# Minibinder design against an HTH marR-type domain-containing protein

The target was an HTH marR-type domain-containing protein from Pseudomonadota.

Target sequence: MTSLISEFSYFLRKLEEIEKHLKVHTLSPNEKKVVHTMVELKTKNNICNITDVVEVSGMSRSTVYKTIKKLTAKNVISLEQSPTDKRESLIKFS

Starting binder: NEMEMLQDIINALKELLRVYSLWRAEKDPKKRVEYREAIKRIARRTIRLINDYEREYGKIMSPALADLFRKAKEKLPSIILGMGVGYVKSQ

Predicted starting complex, target first:
Amino acid sequence: MTSLISEFSYFLRKLEEIEKHLKVHTLSPNEKKVVHTMVELKTKNNICNITDVVEVSGMSRSTVYKTIKKLTAKNVISLEQSPTDKRESLIKFS
Amino acid sequence: NEMEMLQDIINALKELLRVYSLWRAEKDPKKRVEYREAIKRIARRTIRLINDYEREYGKIMSPALADLFRKAKEKLPSIILGMGVGYVKSQ
């Protein structure tokens, strides 16, 4: 068991190095949570809107909007107006 | 069977690091795309293997192992993002 913990600790350090190389380590925990939620929603529905992210992530609506603004500023995602509901925005990966 | 599941997770992580190294060294755009897709597949498989282990043995996991797996499940989606979105386009 102790050698397994050491081995997994080594891999965690390697994963962190990869994150840094890919420049994804600058994402906050909230930013990562939104991205993870978007991946899940896109897998299930092909469409990812902000309301679904709020509902699935469990984050407050205001926190989701703030987080999306930061991700958009980093060119991780973009927003498009929904073709079927002009009051709703769709989230796309850049 | 517990040790087999843990070894499967270790092997998936080893493969991830190996293919990542290949991707970094590869200059052929077609092969770089293939390696990126492989990295994403391996990362998703690693998450599934961890989830499977936690479902079976989560009640008896040591706090240290549980913490390591929680952190791995935070980092692997970030790596998938880095391989599959704009970050990887700007090699």

All structures and binding outcomes here were computed, and none was measured in an experiment.

## Trial 1: V85P and Y87W

With V85P and Y87W in helix 4, the binder ranked better than the start and became the running best. Y87 had made no lasting contact, whereas W87 lay against target K23, V24, L27 and V76 and hydrogen-bonded to the backbone of target L22. Position 85 moved from target F93 to S94, and binder S78 lost its hydrogen bond to target E19. Tryptophan offers both a broad nonpolar face and an NH donor, which plausibly explains the gain, although the proline may have contributed.

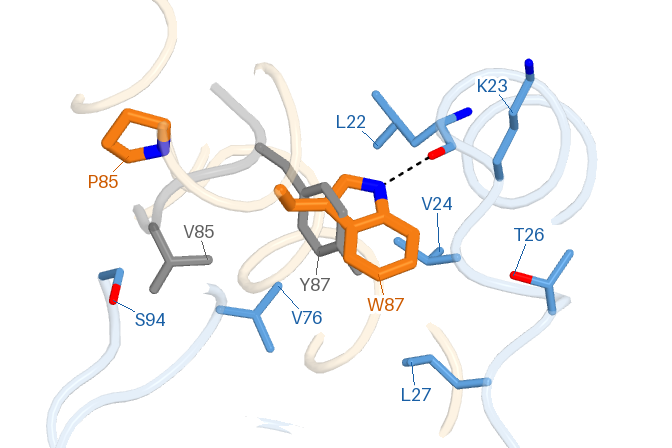
Y87W and V85P near target L22, K23, V24, L27, V76 and S94, with old side chains in gray, new ones in orange and target residues in blue. Only one of the repeated predictions is pictured each time, with dashes for its possible hydrogen bonds; the discussion ignores those that don't recur across predictions.

## Trial 2: P77K

The predicted effect of P77K, in helix 3, was negative, and it was not kept. The proline had rested against target V35, H36 and V39. The lysine found no stable partner, and the binder adopted a different pose. A long, charged side chain probably fits this largely nonpolar patch poorly.

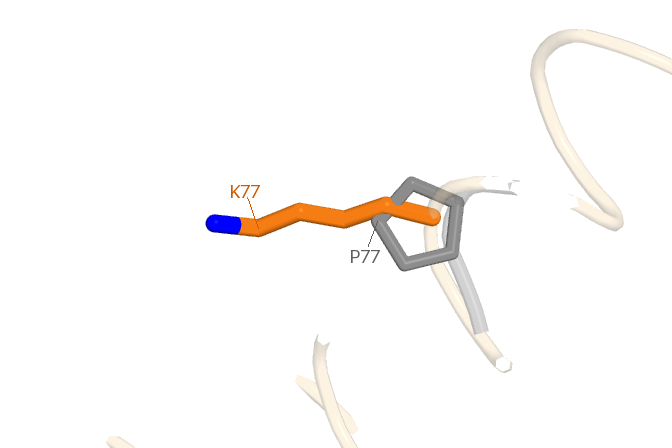
P77K, with the old binder laid onto the new pose and no target residue close enough to draw.

## Trial 3: I10R, P77A and L81F

Combining I10R, P77A and L81F ranked far worse, leaving the running best unchanged. In helix 1, I10 had contacted target E7, F8 and F11. In helix 3, P77 had met target V35, H36 and V39, and L81 had met target L27, V35 and V76. The variant could not be placed reliably, so its contacts are unknown. Putting a charge against two phenylalanines was a plausible cause, but this trial could not separate the substitutions.

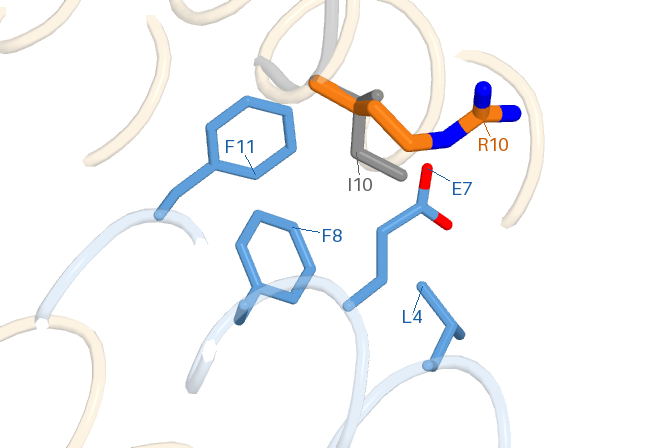
I10R laid onto the earlier design's pose, beside target L4, E7, F8 and F11.

## Trial 4: L81F and G84N

L81F and G84N had a positive predicted effect, and both were carried forward. F81 retained the leucine's contacts with target L27, V35 and V76 and also reached V24 and F93, suggesting that this hydrophobic pocket had room for a ring. In the following loop, N84 met target F93, where glycine had made no regular contact. Binder G86 gained a backbone-to-backbone hydrogen bond with target S94, and binder R44 bonded to the backbone of target V39. Either substitution could have driven the improvement, but L81F now looked an unlikely cause of the loss in trial 3.

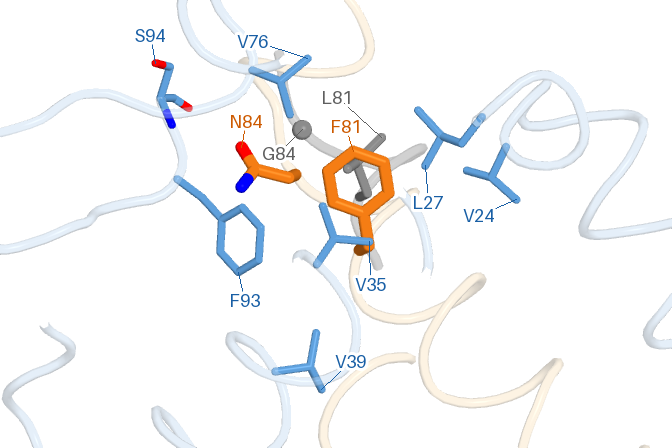
L81F and G84N among target V24, L27, V35, V76, F93 and S94.

## Trial 5: A72Q

A72Q alone ranked better and gave a new running best. The alanine in helix 3 had only grazed target L12 and L15. Glutamine lay against both and hydrogen-bonded to the backbone of target F8. Its methylenes can cover nonpolar surface while its amide reaches a polar partner, which probably outweighed the loss of a few contacts elsewhere.

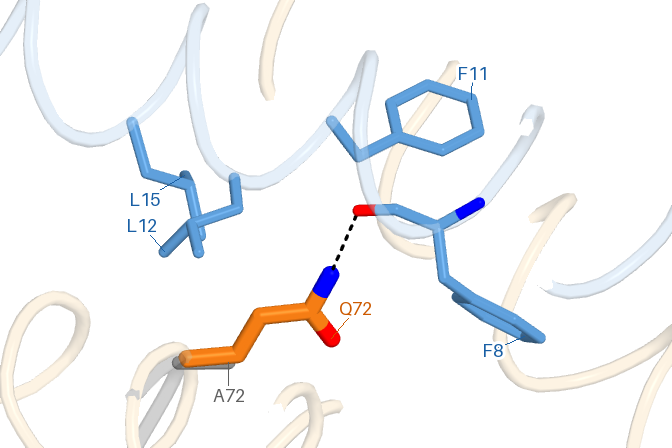
A72Q beside target F8, F11, L12 and L15.

## Trial 6: I10R and G82A

Pairing I10R with G82A ranked far worse, and neither was kept. I10 had sat against target E7, F8 and F11, while G82, in helix 3, had only brushed target L22 and V24. No trustworthy pose emerged. Since this variant shared I10R with trial 3, the arginine was the leading suspect, though G82A could not be excluded.

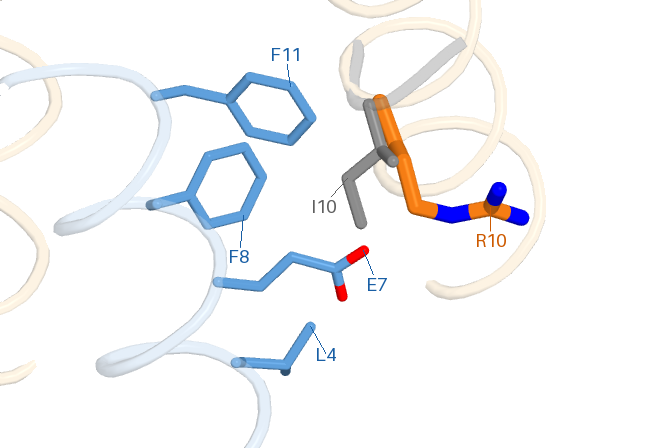
I10R superimposed on the earlier design's pose, with target L4, E7, F8 and F11.

## Trial 7: Y20E, Q72S and I79V

The predicted effect of Y20E, Q72S and I79V was neutral, so the running best stood. In helix 1, E20 still touched target I18 but lost the tyrosine's contact with L22 and its hydrogen bond to H21. S72 lost the bond to the backbone of target F8 and scarcely reached L12 and L15. In helix 3, V79 kept target I18 but gave up L15. The contacts do not explain why these losses cost so little, particularly after the gain from A72Q.

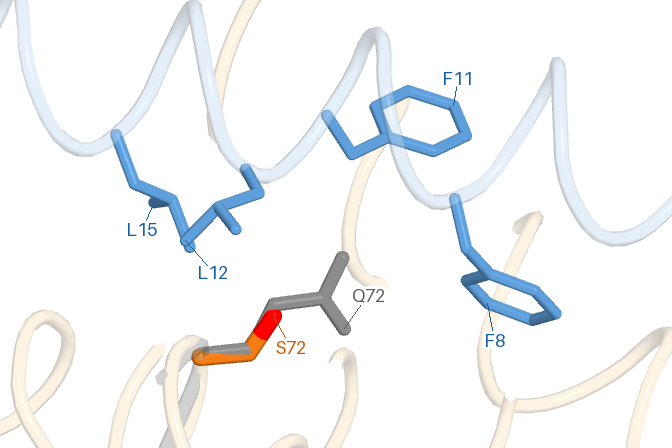
Q72S next to target F8, F11, L12 and L15.

## Trial 8: Q72E and P77A

Q72E with P77A ranked about the same and was not adopted. E72 lay along target F8, L12 and L15 without the backbone hydrogen bond, as expected of a carboxylate that cannot donate one. A77 touched target H36 and V39, where the proline in the running best touched only H36. Unless the effects cancelled, the bond at position 72 was dispensable, and alanine suited position 77 better than lysine had.

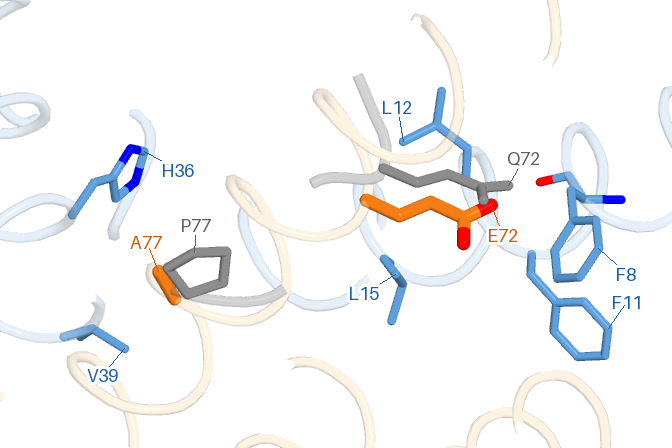
Q72E and P77A with target F8, L12, L15, H36 and V39.

## Trial 9: E4R

E4R left the ranking essentially unchanged and was set aside. Neither side chain at this early position in helix 1 made lasting contact with the target, which probably explains why reversing the charge mattered so little.

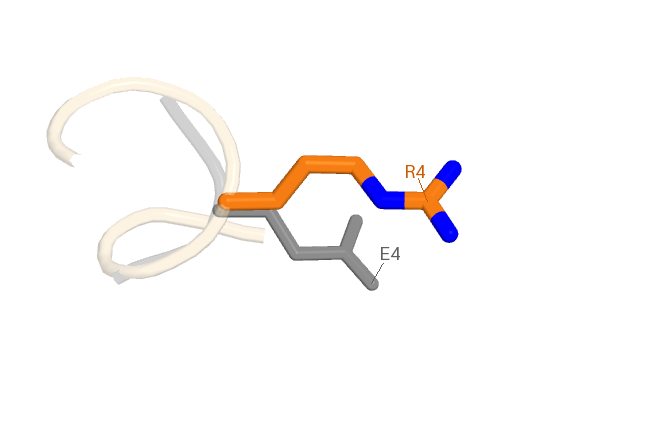
E4R, with no target residue near enough to be drawn.

## Trial 10: L65Q, K75Y and S78N

Together, L65Q, K75Y and S78N in helix 3 had a strongly negative predicted effect and were discarded. L65 had covered target I5 and F8, but glutamine only skimmed I5. Y75 lay against target L12, L15, E16 and E19 but could not replace the lysine's salt bridge to E19. N78 kept a hydrogen bond to target E19, lost the serine's contacts with H36 and V24, and instead met T26 and bonded to the backbone of L27. With hydrophobic contact, a salt bridge and a polar network all altered, no single cause could be assigned.

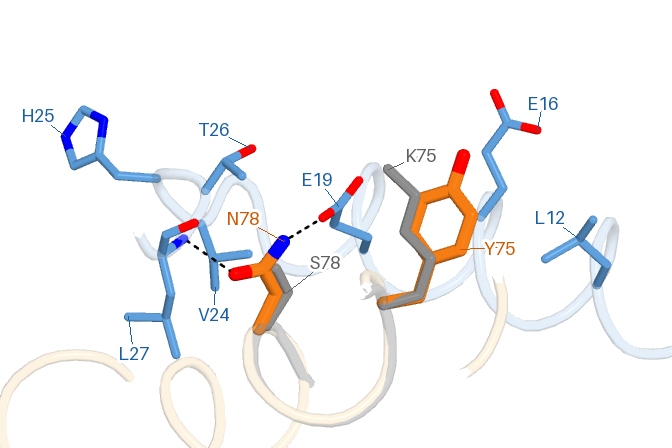
S78N and K75Y, with the old binder laid onto the new pose, near target L12, E16, E19, V24, T26 and L27.

## Trial 11: L13V and S78N

The variant carrying L13V and S78N ranked far worse than the running best, which was retained. In helix 1, L13 had spanned target F8, F11 and L15, while the shorter valine reached only F11. N78 repeated its rearrangement from trial 10, leaving target H36 for T26 and L27. The recurrence suggested that the serine's small size mattered and that asparagine's new hydrogen bond was poor compensation, though L13V may have added to the loss.

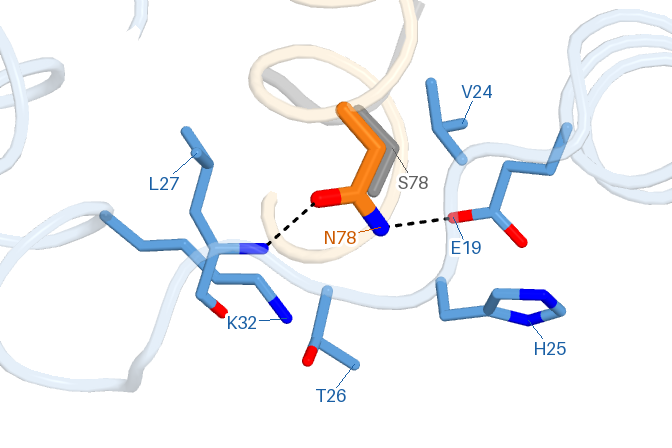
S78N, with the old binder laid onto the new pose, among target E19, V24, T26, L27 and K32.

## Trial 12: L13A, S62P and A64E

L13A, S62P and A64E produced no clear change in rank and were not kept. Like valine, A13 contacted only target F11. Loop position 62 traded a glancing contact with target I5 for one with M1, and position 64, in helix 3, stayed against target I5. That an even smaller residue was tolerated at position 13 pointed further toward S78N as the problem in trial 11.

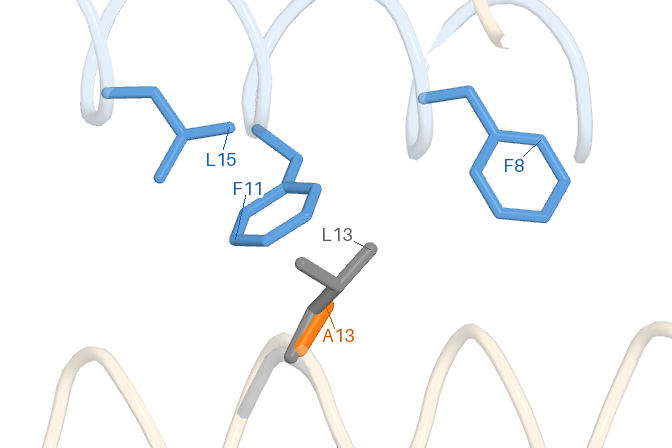
L13A facing target F8, F11 and L15.

## Trial 13: R24M

For R24M, in helix 1, the predicted effect was negligible, and the arginine stayed. Methionine kept the contact with target H21 but lost the hydrogen bond to it. That bond probably contributed little, as is common where water can compete for both partners.

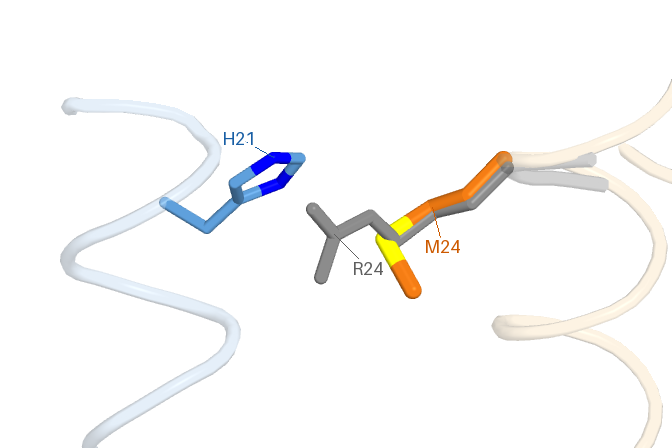
R24M beside target H21.

## Trial 14: W23K, P77A and G82A

With W23K, P77A and G82A, the design ranked better and became the running best. In helix 1, the new lysine only brushed target L22, which the tryptophan had lain against. A82 made firmer contact with that leucine than glycine had, and binder I79 shifted toward it from target L15. A77 again reached target H36 and V39.

Alanine adds a methyl group and favors a helix more than glycine does, so G82A was a plausible contributor, especially as P77A had brought no gain in trial 8. It was not isolated, however. The tolerance of both alanines also strengthened the case against I10R in trials 3 and 6.

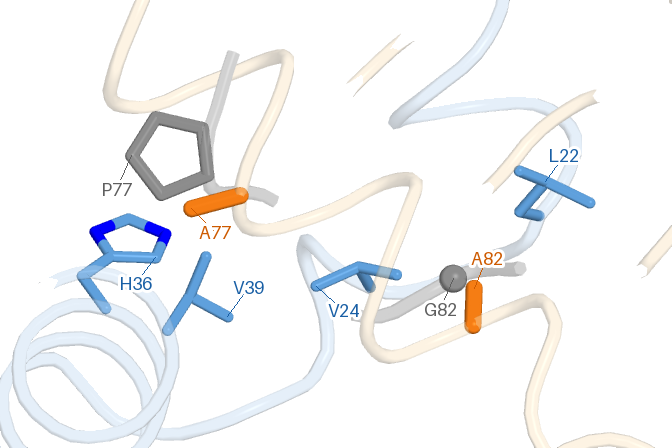
P77A and G82A near target L22, V24, H36 and V39.

## Trial 15: Y20T and W87L

Y20T plus W87L ranked far worse and was dropped. T20 kept only target I18, losing L22 and the hydrogen bond to H21. L87 touched target V76 but lost the tryptophan's contacts with K23, V24 and L27 and its bond to the L22 backbone. Binder G86 also lost its bond to target S94. Because Y20E had shed the same contacts in a neutral variant, removing the tryptophan was the likelier cause.

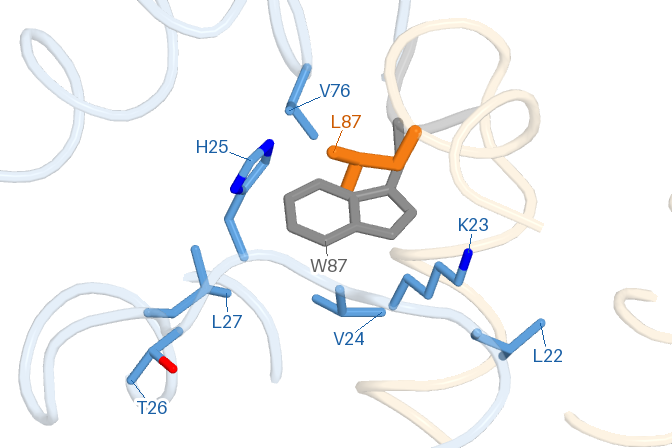
W87L with target L22, K23, V24, L27 and V76.

## Trial 16: I10V, S62T and F69S

The predicted effect of I10V, S62T and F69S was strongly negative, so the running best remained. I10 and helix 3 residue F69 had both contacted target F8, with I10 also meeting E7 and F11, while S62 lay at the edge of the site. The variant gave no dependable pose. Shrinking two hydrophobic side chains around target F8 may have undermined the interface or the binder's own fold, but their separate effects are unknown.

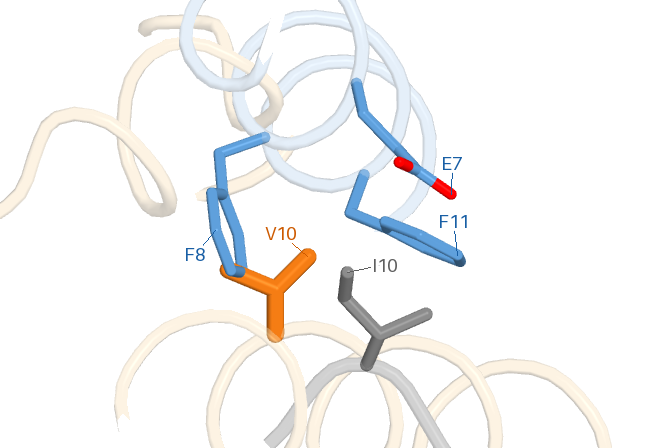
I10V laid onto the earlier design's pose, near target E7, F8 and F11.

## Trial 17: F69Y, L76Q and F81M

F69Y, L76Q and F81M, all in helix 3, ranked level with the running best and were not taken up. Y69 preserved the aromatic contact with target F8, while Q76 made only slight contact with target L15, which the leucine had covered. M81 lost target L27 but kept V24, V35, V76 and F93. A long, flexible hydrophobic side chain could apparently fill much of the same pocket as the ring.

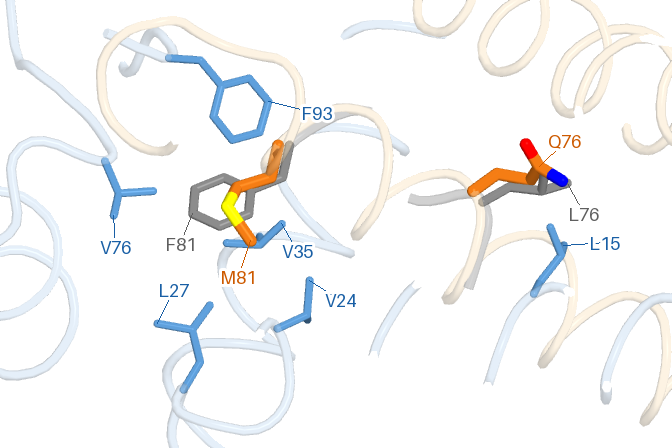
F81M and L76Q with target L15, V24, L27, V35, V76 and F93.

## Trial 18: K14E and Y20M

K14E with Y20M had no appreciable predicted effect, and the running best was kept. In helix 1, E14 retained the contact with target F11 despite sitting near the like charge of target E7. M20 touched target I18 but lost L22 and the hydrogen bond to H21. This second neutral result without Y20 supported W87L as the main cause of the loss in trial 15.

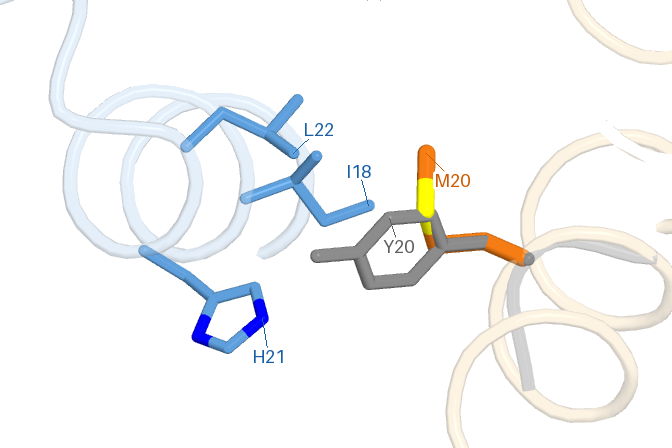
Y20M beside target I18, H21 and L22.

## The final design and what the predictions favor

The best design overall came from trial 14 and carried W23K, A72Q, P77A, L81F, G82A, G84N, V85P and Y87W. It ranked far better than the start, and its interface was predicted with confidence.

Final binder: NEMEMLQDIINALKELLRVYSLKRAEKDPKKRVEYREAIKRIARRTIRLINDYEREYGKIMSPALADLFRKQKEKLASIIFAMNPGWVKSQ

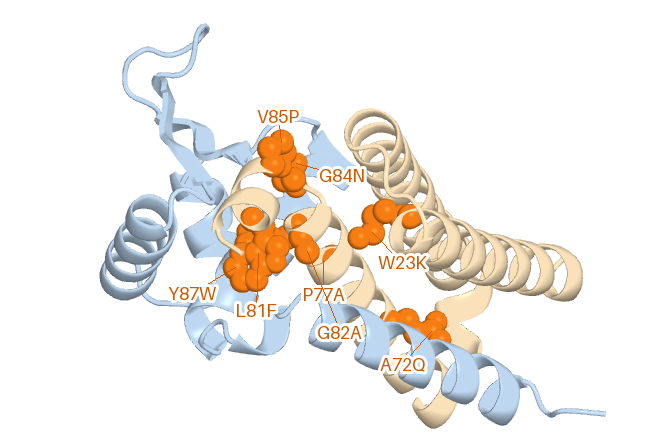
The final complex, with the target in pale blue, the binder in pale orange and side chains that differ from the start as orange spheres.

The predictions favored hydrophobic coverage of two regions. The first was the target helix bearing I5, F8, F11, L12 and L15, met by binder I10, L13, L65, L68 and F69. They favored keeping isoleucine at position 10, leucine at 65 and an aromatic ring at 69, although these were only changed alongside other substitutions. At position 72, glutamine improved on alanine, but its hydrogen bond did not appear essential.

The second region was formed by target L22, V24, L27, V35, V76 and F93. Here the predictions favored tryptophan at binder position 87, which combined broad contact with a backbone hydrogen bond, and a large hydrophobic residue such as phenylalanine or methionine at 81. Nearby, compact side chains fared best: alanine or proline at 77, serine at 78 and alanine at 82. Binder K75 supplied a salt bridge to target E19, though its value was never tested alone.

The clearest substitution to avoid was P77K, which ranked worse by itself. I10R, S78N and W87L appeared only in combinations, but were the likeliest causes of large predicted losses. Binder positions 4, 14, 20 and 24 tolerated changes in charge or hydrogen bonding, leaving room to adjust the binder's surface at little predicted cost.